# Antibody variants against an AlpA family phage regulatory protein

The target is an AlpA family phage regulatory protein from Burkholderiales, and the sequence used may represent one domain of it. The site comprises a largely acidic helix and the loops around it.

Target sequence: MNIGMKPIYIDLPSVASVTSLSETTIQRLVRESQFPKPRQLSGNRVAWLVREVDEWSEARPISDLPPPMNTGARKKAA

Starting antibody Fv: VH: EVQLVQSGAEVKKPGSSVKVSCKASGGTFSSLRISWVRQAPGQGLEWMGVIRLYWDDTNYAQKFQGRVTITADESTSTAYMELSSLRSEDTAVYYCARRERRRSHFDYWGQGTLVTVSS VL: NFMLTQPHSVSESPGKTVTISCTRSSGNILDNVVQWYQQRPGSAPTTVIYENKKRPSGVPDRFSGSIDSSSNSASLTISGLKTEDEADYYCQSFDASTMLWVFGGGTKLTVL

Folding the sequences together gives this model.
């Protein structure tokens, strides 16, 4: 039987993992008001509400950046 | 067929409350975000708040915090917005609008409900 | 917190092209989607552009959206103007710090 549980909060390493962003990038985006603010849980522990990260994810635009650079592009330059 | 059908126009006295309904048909109600947006006469659109049915939570704009309550009844696929302590400046057309989970835009709007607050 | 600033009104003749701007006061316009809504007199709004430049089914391709990162703004462009395009137009974007969707002040388009 597959019973799913929805986590309420996730810590910084988990936010980085699920968004494919670095911890440093997430912290910068928070400082720039471009990412949900973390919540104070207890003492020095902070975490993010999963539903806020989910809502944030739904507001991302489609990228116009070219495909990631790869080794093929460098080999052809030779 | 996707539709949002709102309750009819209301006339209210200052200090009272109003509760507007928004019945959603078509699609999967439990996956929706249902937002309430108002428009005073001659003015622009003003975001009031949202209920996110998948998460079973609400979020309200600061201006309305403490006066607005957004609820839903999944058995009737109906969302409600209640605004209390009405003032004359609350006279507006109130819209419900829906957004599917994992989408970023409102795809359907209700027809609007005129609420008039006058003594 | 930020504002989305639109011109109060624009006008143009049938058959011509009009562009309506939407300038974000803080934060990067590129970091959040921009939607555009049309509201004809006496009617509920409808979406004409979402995710910066996509058109919902039924919206003609003479409606287009674009982003100008140097001015931190979005634009709605309507070519081949028709009298039925006379409406109010609102842009919308997301405030990640408050988790709110923000509307621009609206632009009244007159087609003469």
């Amino acid at each position: 039987m597959n019973i799913g549980m929805k986590p309420i909060y996730i810590d910084l390493p988990s936010v980085a993992s699920v968004t494919s962003l670095s911890e440093t990038t997430i912290q910068r985006l928070v400082r720039e008001s471009q990412f949900p603010k973390p919540r104070q849980l207890s003492g020095n522990r902070v975490a993010w509400l999963v539903r806020e990260v989910d809502e944030w994810s739904e507001a991302r635009p489609i990228s116009d950046l070219p495909p990631p650079m790869n080794t093929g592009a460098r080999k052809k330059a030779a | 067929e996707v539709q949002l059908v709102q309750s009819g126009a209301e006339v209210k006295k200052p200090g009272s409350s109003v509760k507007v309904s928004c019945k959603a048909s078509g699609g999967t109600f439990s996956s929706l975000r249902i937002s309430w947006v108002r428009q005073a006469p001659g003015q622009g659109l003003e975001w009031m708040g949202v209920i996110r049915l998948y998460w079973d939570d609400t979020n309200y704009a600061q201006k309305f915090q403490g006066r607005v309550t957004i609820t839903a009844d999944e058995s009737t696929s109906t969302a409600y917005m209640e605004l209390s302590s009405l003032r004359s400046e609350d006279t507006a057309v109130y819209y419900c609008a829906r957004r599917e989970r994992r989408r970023s835009h409102f795809d359907y709007w209700g027809q609007g409900t005129l609420v008039t607050v006058s003594s | 917190n930020f504002m989305l600033t639109q011109p109060h009104s624009v006008s143009e003749s049938p058959g011509k092209t009009v562009t309506i701007s939407c300038t974000r006061s803080s934060g990067n316009i590129l970091d959040n989607v921009v939607q555009w809504y049309q509201q004809r007199p006496g009617s509920a709004p409808t979406t004409v552009i979402y995710e910066n430049k996509k058109r919902p089914s039924g919206v003609p391709d003479r409606f287009s959206g674009s982003i100008d990162s140097s001015s931190n703004s979005a634009s709605l462009t309507i070519s081949g103007l028709k009298t039925e395009d006379e409406a109010d137009y609102y842009c919308q974007s997301f405030d990640a710090s408050t988790m709110l969707w923000v509307f621009g002040g609206g632009t009244k388009l007159t087609v003469l």

Residues are numbered sequentially along each chain, not by an antibody numbering scheme. All structures and changes in binding are computed predictions, with no measurement to confirm them. Each trial edits the best design so far, called the incumbent, and is compared with it.

## Trial 1: light-chain N32F

Light-chain N32F leaves predicted binding about the same. In CDR-L1, Asn32 hydrogen-bonds to target Arg60, whereas Phe32 rests against target Gln34, Trp56, Ala59 and Arg60. Heavy-chain Arg52 also gains a salt bridge to target Glu55. The new contacts may simply offset the lost hydrogen bond, and the starting design remains the incumbent.

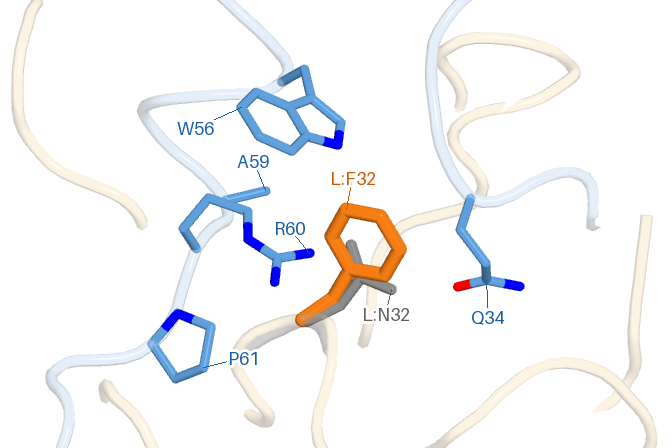
Light-chain N32F, with the old side chain in gray, the new one in orange, and target Gln34, Trp56, Ala59, Arg60 and Pro61 in blue. In every panel, a dashed line is a polar contact in that particular model; the text follows the consensus of the predictions, so the two can differ.

## Trial 2: light-chain N32I/V33I

Light-chain N32I/V33I is predicted to impair binding. In the incumbent's CDR-L1, Val33 forms a backbone-to-backbone hydrogen bond with target Ala59 and touches target Ala59 and Pro61. The variant cannot be placed reliably, so its contacts are unknown. Losing the polar group of light-chain Asn32 or crowding position 33 could each contribute.

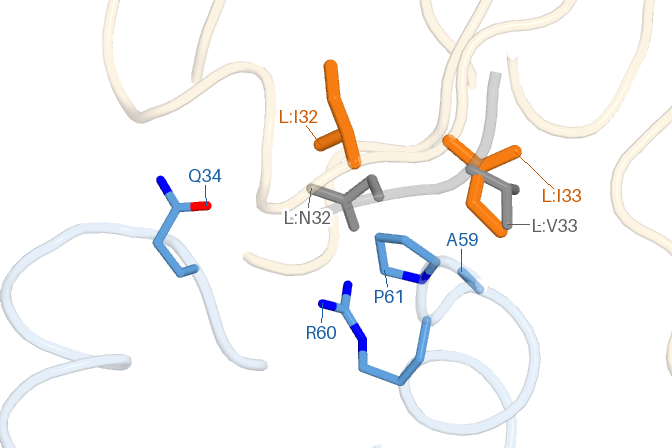
Light-chain N32I/V33I with target Gln34, Ala59, Arg60 and Pro61.

## Trial 3: light-chain F94T

Light-chain F94T gives a large predicted loss. Phe94, in CDR-L3, lies against Glu55 and Ala59 of the target helix. No dependable model of the new complex emerges, but threonine is probably too small to cover the surface that the aromatic ring covers.

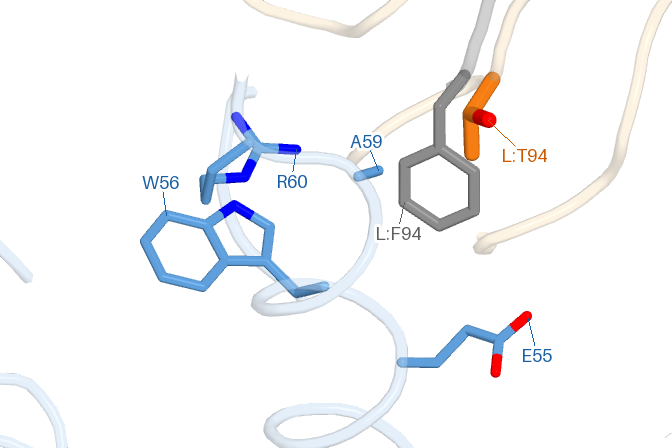
Light-chain F94T with target Glu55, Trp56, Ala59 and Arg60.

## Trial 4: heavy-chain D57Y

With heavy-chain D57Y, the modelled interaction gets weaker. Asp57 of CDR-H2 lies against target Arg51 and forms a salt bridge with it. The variant's binding geometry is uncertain, but neutral tyrosine cannot supply that charge pairing, which is a likely reason for the loss.

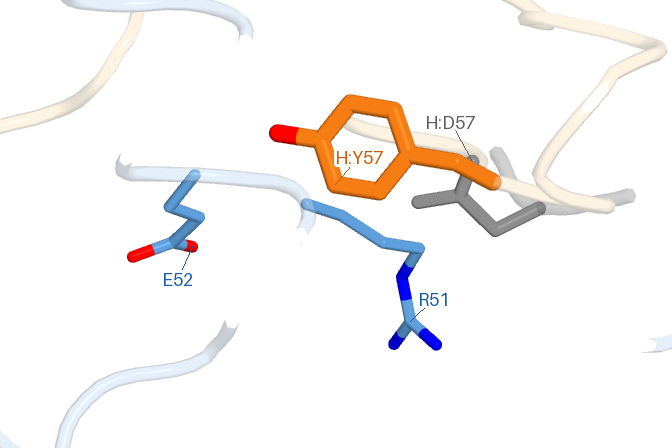
Heavy-chain D57Y with target Arg51 and Glu52.

## Trial 5: light-chain V33Y

Light-chain V33Y is predicted to impair binding severely. The backbone hydrogen bond from light-chain Val33 to target Ala59 holds CDR-L1 close to the target, plausibly leaving too little room for a tyrosine ring. This remains an inference, because the variant has no trustworthy bound structure.

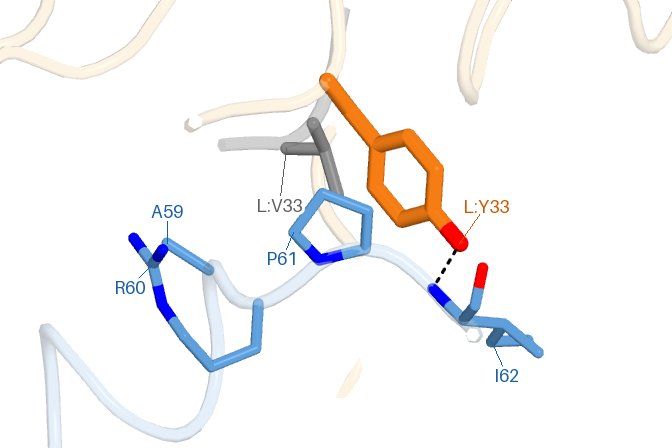
Light-chain V33Y with target Ala59, Arg60, Pro61 and Ile62.

## Trial 6: light-chain M99T

Light-chain M99T gives a predicted gain and becomes part of the incumbent. Thr99 of CDR-L3 touches target Pro36, Glu52 and Glu55, just as methionine does, so its own contacts do not explain the result. Elsewhere, heavy-chain Arg52 gains packing and a salt bridge with target Glu55, light-chain Phe94 reaches target Trp56, and heavy-chain Arg101 loses its salt bridge to target Asp54. The shorter side chain may let neighboring residues settle better against the helix.

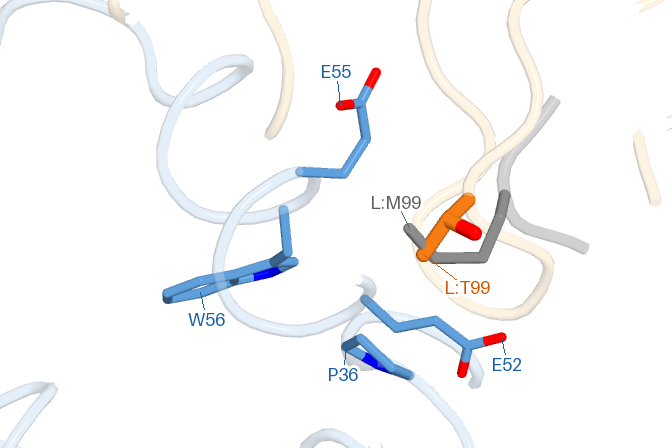
Light-chain M99T with target Pro36, Glu52, Glu55 and Trp56.

## Trial 7: light-chain T99H

With light-chain T99H, the modelled interaction gets much weaker. Histidine's contacts cannot be assigned with confidence. Its rigid ring may fit poorly beside target Pro36, Glu52 and Glu55, a space that accepts both compact threonine and flexible methionine. The incumbent keeps threonine.

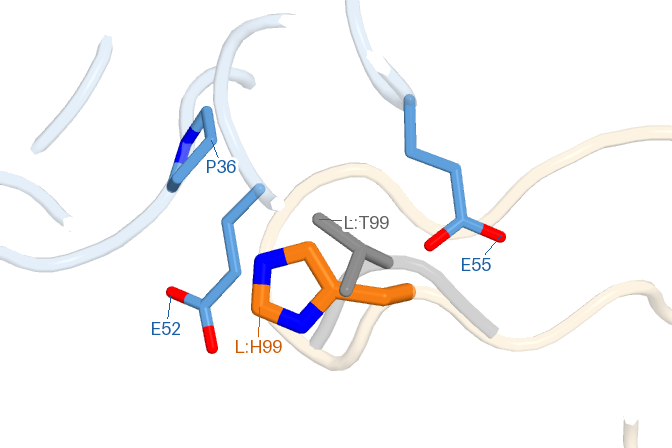
Light-chain T99H with target Pro36, Glu52 and Glu55.

## Trial 8: heavy-chain R33K/light-chain F94Y

Heavy-chain R33K/light-chain F94Y produces a predicted loss. In CDR-H1, Arg33 forms salt bridges with target Asp54 and Glu58, while Lys33 pairs with target Glu55 and Glu58. Light-chain Tyr94 keeps the phenylalanine's contacts with target Glu55, Trp56 and Ala59. Heavy-chain Arg101 regains target Asp54, but light-chain Thr99 loses target Glu55. Lysine's more limited hydrogen bonding or the burial of a tyrosine hydroxyl could be responsible, and the trial does not separate them.

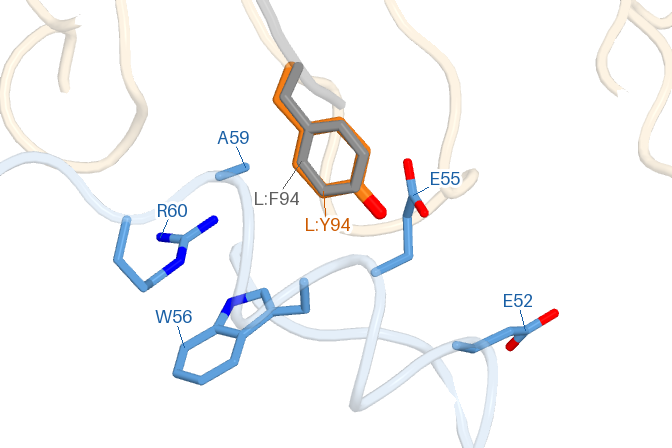
Light-chain F94Y with target Glu52, Glu55, Trp56, Ala59 and Arg60.

## Trial 9: heavy-chain D57Y/light-chain N32W

Heavy-chain D57Y/light-chain N32W is predicted to impair binding. Heavy-chain Tyr57 touches target Arg51 and Glu52 but lacks the aspartate's salt bridge. Light-chain Trp32 hydrogen-bonds to target Gln34 in place of Arg60 and spreads over target Gln34, Trp56, Ala59 and Arg60. Light-chain Asp31 gains a salt bridge to target Arg60, while heavy-chain Arg33 and Arg102 lose polar contacts with the helix. Since D57Y is unfavorable alone in trial 4, it probably contributes here; the separate effect of N32W is unknown.

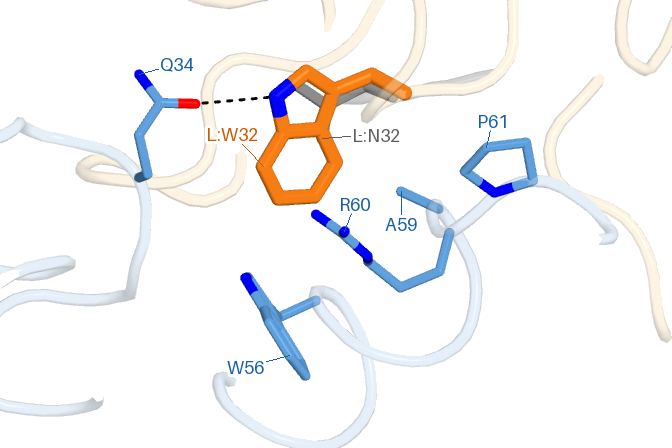
Light-chain N32W with target Gln34, Trp56, Ala59, Arg60 and Pro61.

## Trial 10: light-chain A96W

Light-chain A96W makes the modelled interaction far weaker. Ala96 of CDR-L3 sits against target Gln34, and tryptophan is much bulkier. Crowding against this target loop is a reasonable explanation, although the new complex is too uncertain to show it.

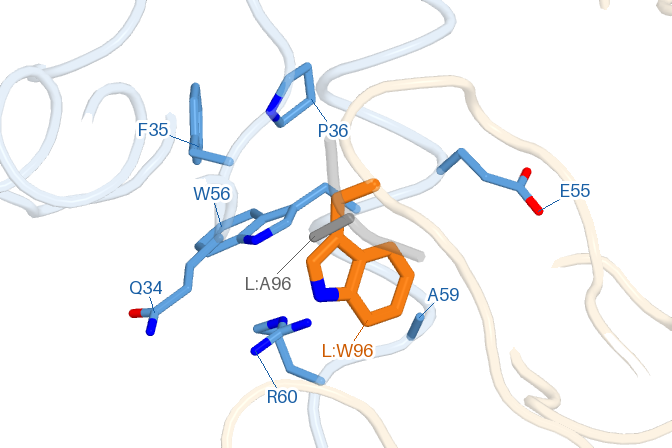
Light-chain A96W with target residues including Gln34, Phe35, Pro36 and Trp56.

## Trial 11: heavy-chain R99S/light-chain L30G

Heavy-chain R99S/light-chain L30G is predicted to improve binding, and both edits are carried forward. Arg99 of CDR-H3 forms salt bridges with target Glu55 and Glu58, whereas Ser99 makes no consistent contact. Position 30 of CDR-L1 only grazes target Pro61 as either leucine or glycine.

These local changes do not explain the gain. Elsewhere, heavy-chain Arg101 and Arg102 gain salt bridges to target Asp54, while heavy-chain Arg33 loses those to target Asp54 and Glu58. Heavy-chain Tyr54 trades packing against target Lys6 for a hydrogen bond to target Glu55. Thinning a cluster of arginines may help the others pair, or glycine may relax CDR-L1, but neither edit can be credited alone.

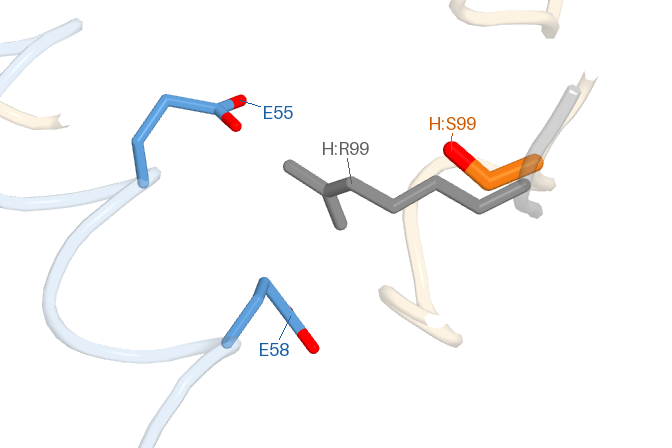
Heavy-chain R99S with target Glu55 and Glu58.

## Trial 12: heavy-chain R101S

Heavy-chain R101S causes a large predicted loss. Arg101 of CDR-H3 forms a salt bridge with target Asp54, and serine keeps no lasting contact. Heavy-chain Arg33 and Arg52 gain salt bridges to target Glu58 and Asp54, respectively, while heavy-chain Tyr54 loses its hydrogen bond to target Glu55. The new pairings apparently cannot replace a long, positive side chain at position 101.

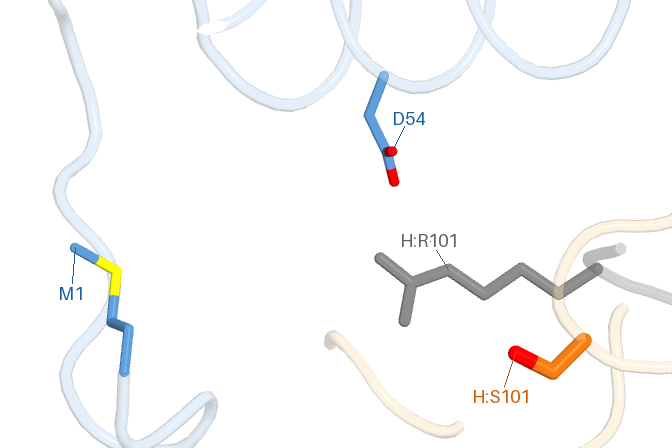
Heavy-chain R101S with target Met1 and Asp54.

## Trial 13: heavy-chain W55S

Heavy-chain W55S weakens the modelled interaction. Trp55 of CDR-H2 lies against target Arg51 and Asp54 and hydrogen-bonds to the latter, while serine merely brushes target Lys6. The salt bridge from heavy-chain Asp57 to target Arg51 also disappears, suggesting that the indole both covers the helix and supports neighboring contacts.

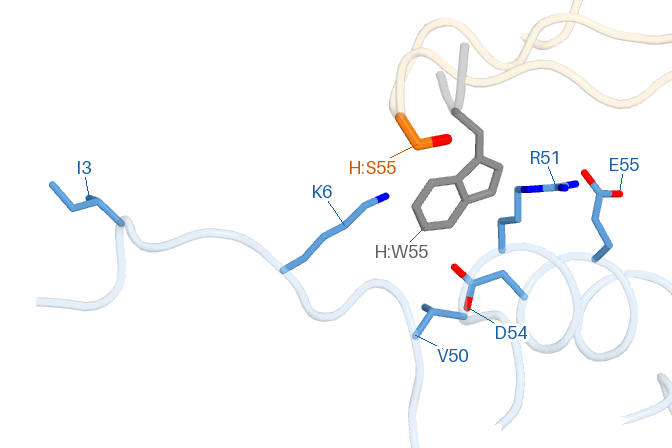
Heavy-chain W55S with target residues including Lys6, Val50, Arg51 and Asp54.

## Trial 14: heavy-chain R52Y

With heavy-chain R52Y, the modelled interaction gets stronger, and the variant becomes the incumbent. Arg52 of CDR-H2 forms a salt bridge with target Glu55 but also sits near the like charge of target Arg51. Tyrosine packs against both residues and hydrogen-bonds to target Arg51. Heavy-chain Arg33 recovers its salt bridge to target Glu58, and heavy-chain Tyr54 exchanges its hydrogen bond to target Glu55 for a backbone one with target Lys6. Replacing repulsion with a hydrogen bond probably outweighs the lost charge pair.

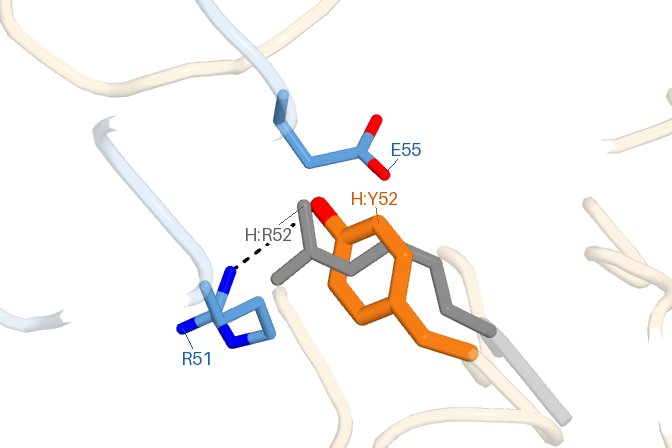
Heavy-chain R52Y with target Arg51 and Glu55.

## Trial 15: heavy-chain W55G

Heavy-chain W55G is predicted to impair binding. In this incumbent, the tryptophan covers target Lys6, Val50, Arg51 and Asp54 and hydrogen-bonds to that aspartate. Glycine retains none of these contacts, and heavy-chain Arg33 loses its salt bridge to target Glu58. As with serine, a small residue seems unable to stand in for the indole.

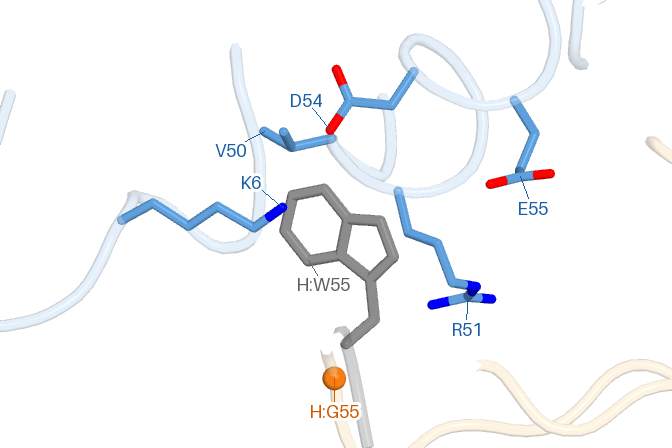
Heavy-chain W55G with target Lys6, Val50, Arg51, Asp54 and Glu55.

## Trial 16: heavy-chain Y54D/light-chain K53Y

Heavy-chain Y54D/light-chain K53Y leaves predicted binding essentially unchanged, so the incumbent stands. Tyr54 of CDR-H2 meets target Lys6 through packing and a backbone hydrogen bond, and Lys53 of CDR-L2 forms a salt bridge with target Asp64. Neither replacement engages the target consistently. Target Glu55 gains hydrogen bonds from heavy-chain Tyr52 and light-chain Trp101 but loses contact with heavy-chain Arg33 and light-chain Thr99. The lost contacts may matter little, or the new ones may compensate.

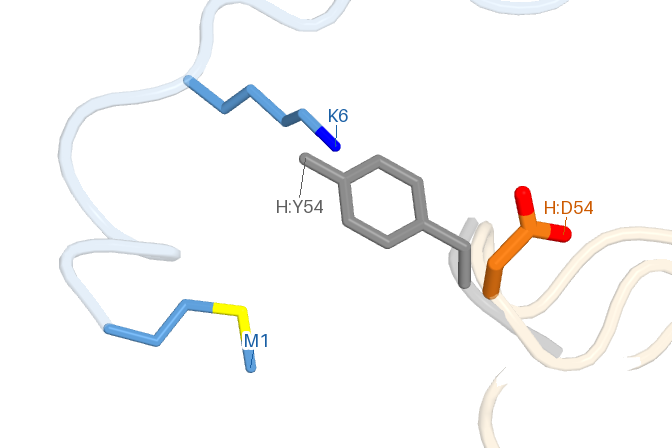
Heavy-chain Y54D with target Met1 and Lys6.

## The design with heavy-chain R52Y/R99S and light-chain L30G/M99T

The best design overall is the variant from trial 14, which carries heavy-chain R52Y/R99S and light-chain L30G/M99T. It shows a large predicted gain over the start, and its interface is modelled with confidence.

Final antibody Fv: VH: EVQLVQSGAEVKKPGSSVKVSCKASGGTFSSLRISWVRQAPGQGLEWMGVIYLYWDDTNYAQKFQGRVTITADESTSTAYMELSSLRSEDTAVYYCARSERRRSHFDYWGQGTLVTVSS VL: NFMLTQPHSVSESPGKTVTISCTRSSGNIGDNVVQWYQQRPGSAPTTVIYENKKRPSGVPDRFSGSIDSSSNSASLTISGLKTEDEADYYCQSFDASTTLWVFGGGTKLTVL

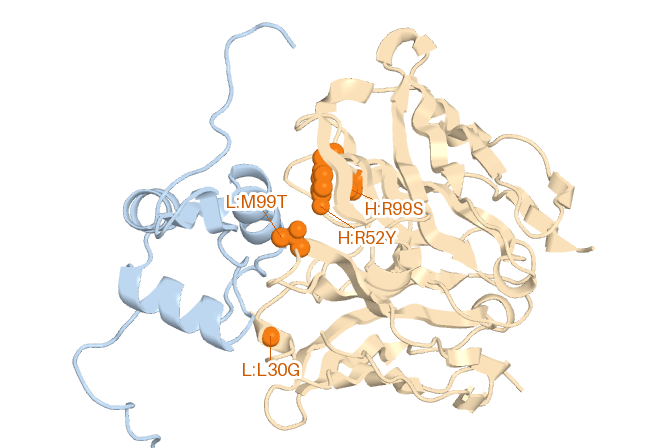
The whole final complex, with the target in pale blue, the binder in pale orange and the side chains that differ from the start as orange spheres.

## What this target wants from a binder

The predictions favor well-placed positive charge facing target Asp54, Glu55 and Glu58, supplied by heavy-chain Arg33 and Arg101. More arginine is not always better: heavy-chain position 99 does well as serine, at least alongside light-chain Gly30. Around target Arg51, they favor an acidic heavy-chain Asp57 and a neutral, hydrogen-bonding heavy-chain Tyr52, with the broad ring of heavy-chain Trp55 covering the adjacent surface.

On the light chain, the predictions favor a close fit: aromatic Phe94 against target Trp56 and Ala59, compact Val33 beside target Ala59 and Pro61, small Ala96 at target Gln34, and short Thr99 at target Pro36, Glu52 and Glu55. Light-chain position 32 accepts asparagine or phenylalanine, and the contacts of heavy-chain Tyr54 and light-chain Lys53 appear dispensable in the combination tested.

The models disfavor bulky rings at light-chain positions 33, 96 and 99, and small residues at heavy-chain position 55 or light-chain position 94. They also argue against removing the charge of heavy-chain Asp57 or Arg101, or placing a positive side chain next to target Arg51.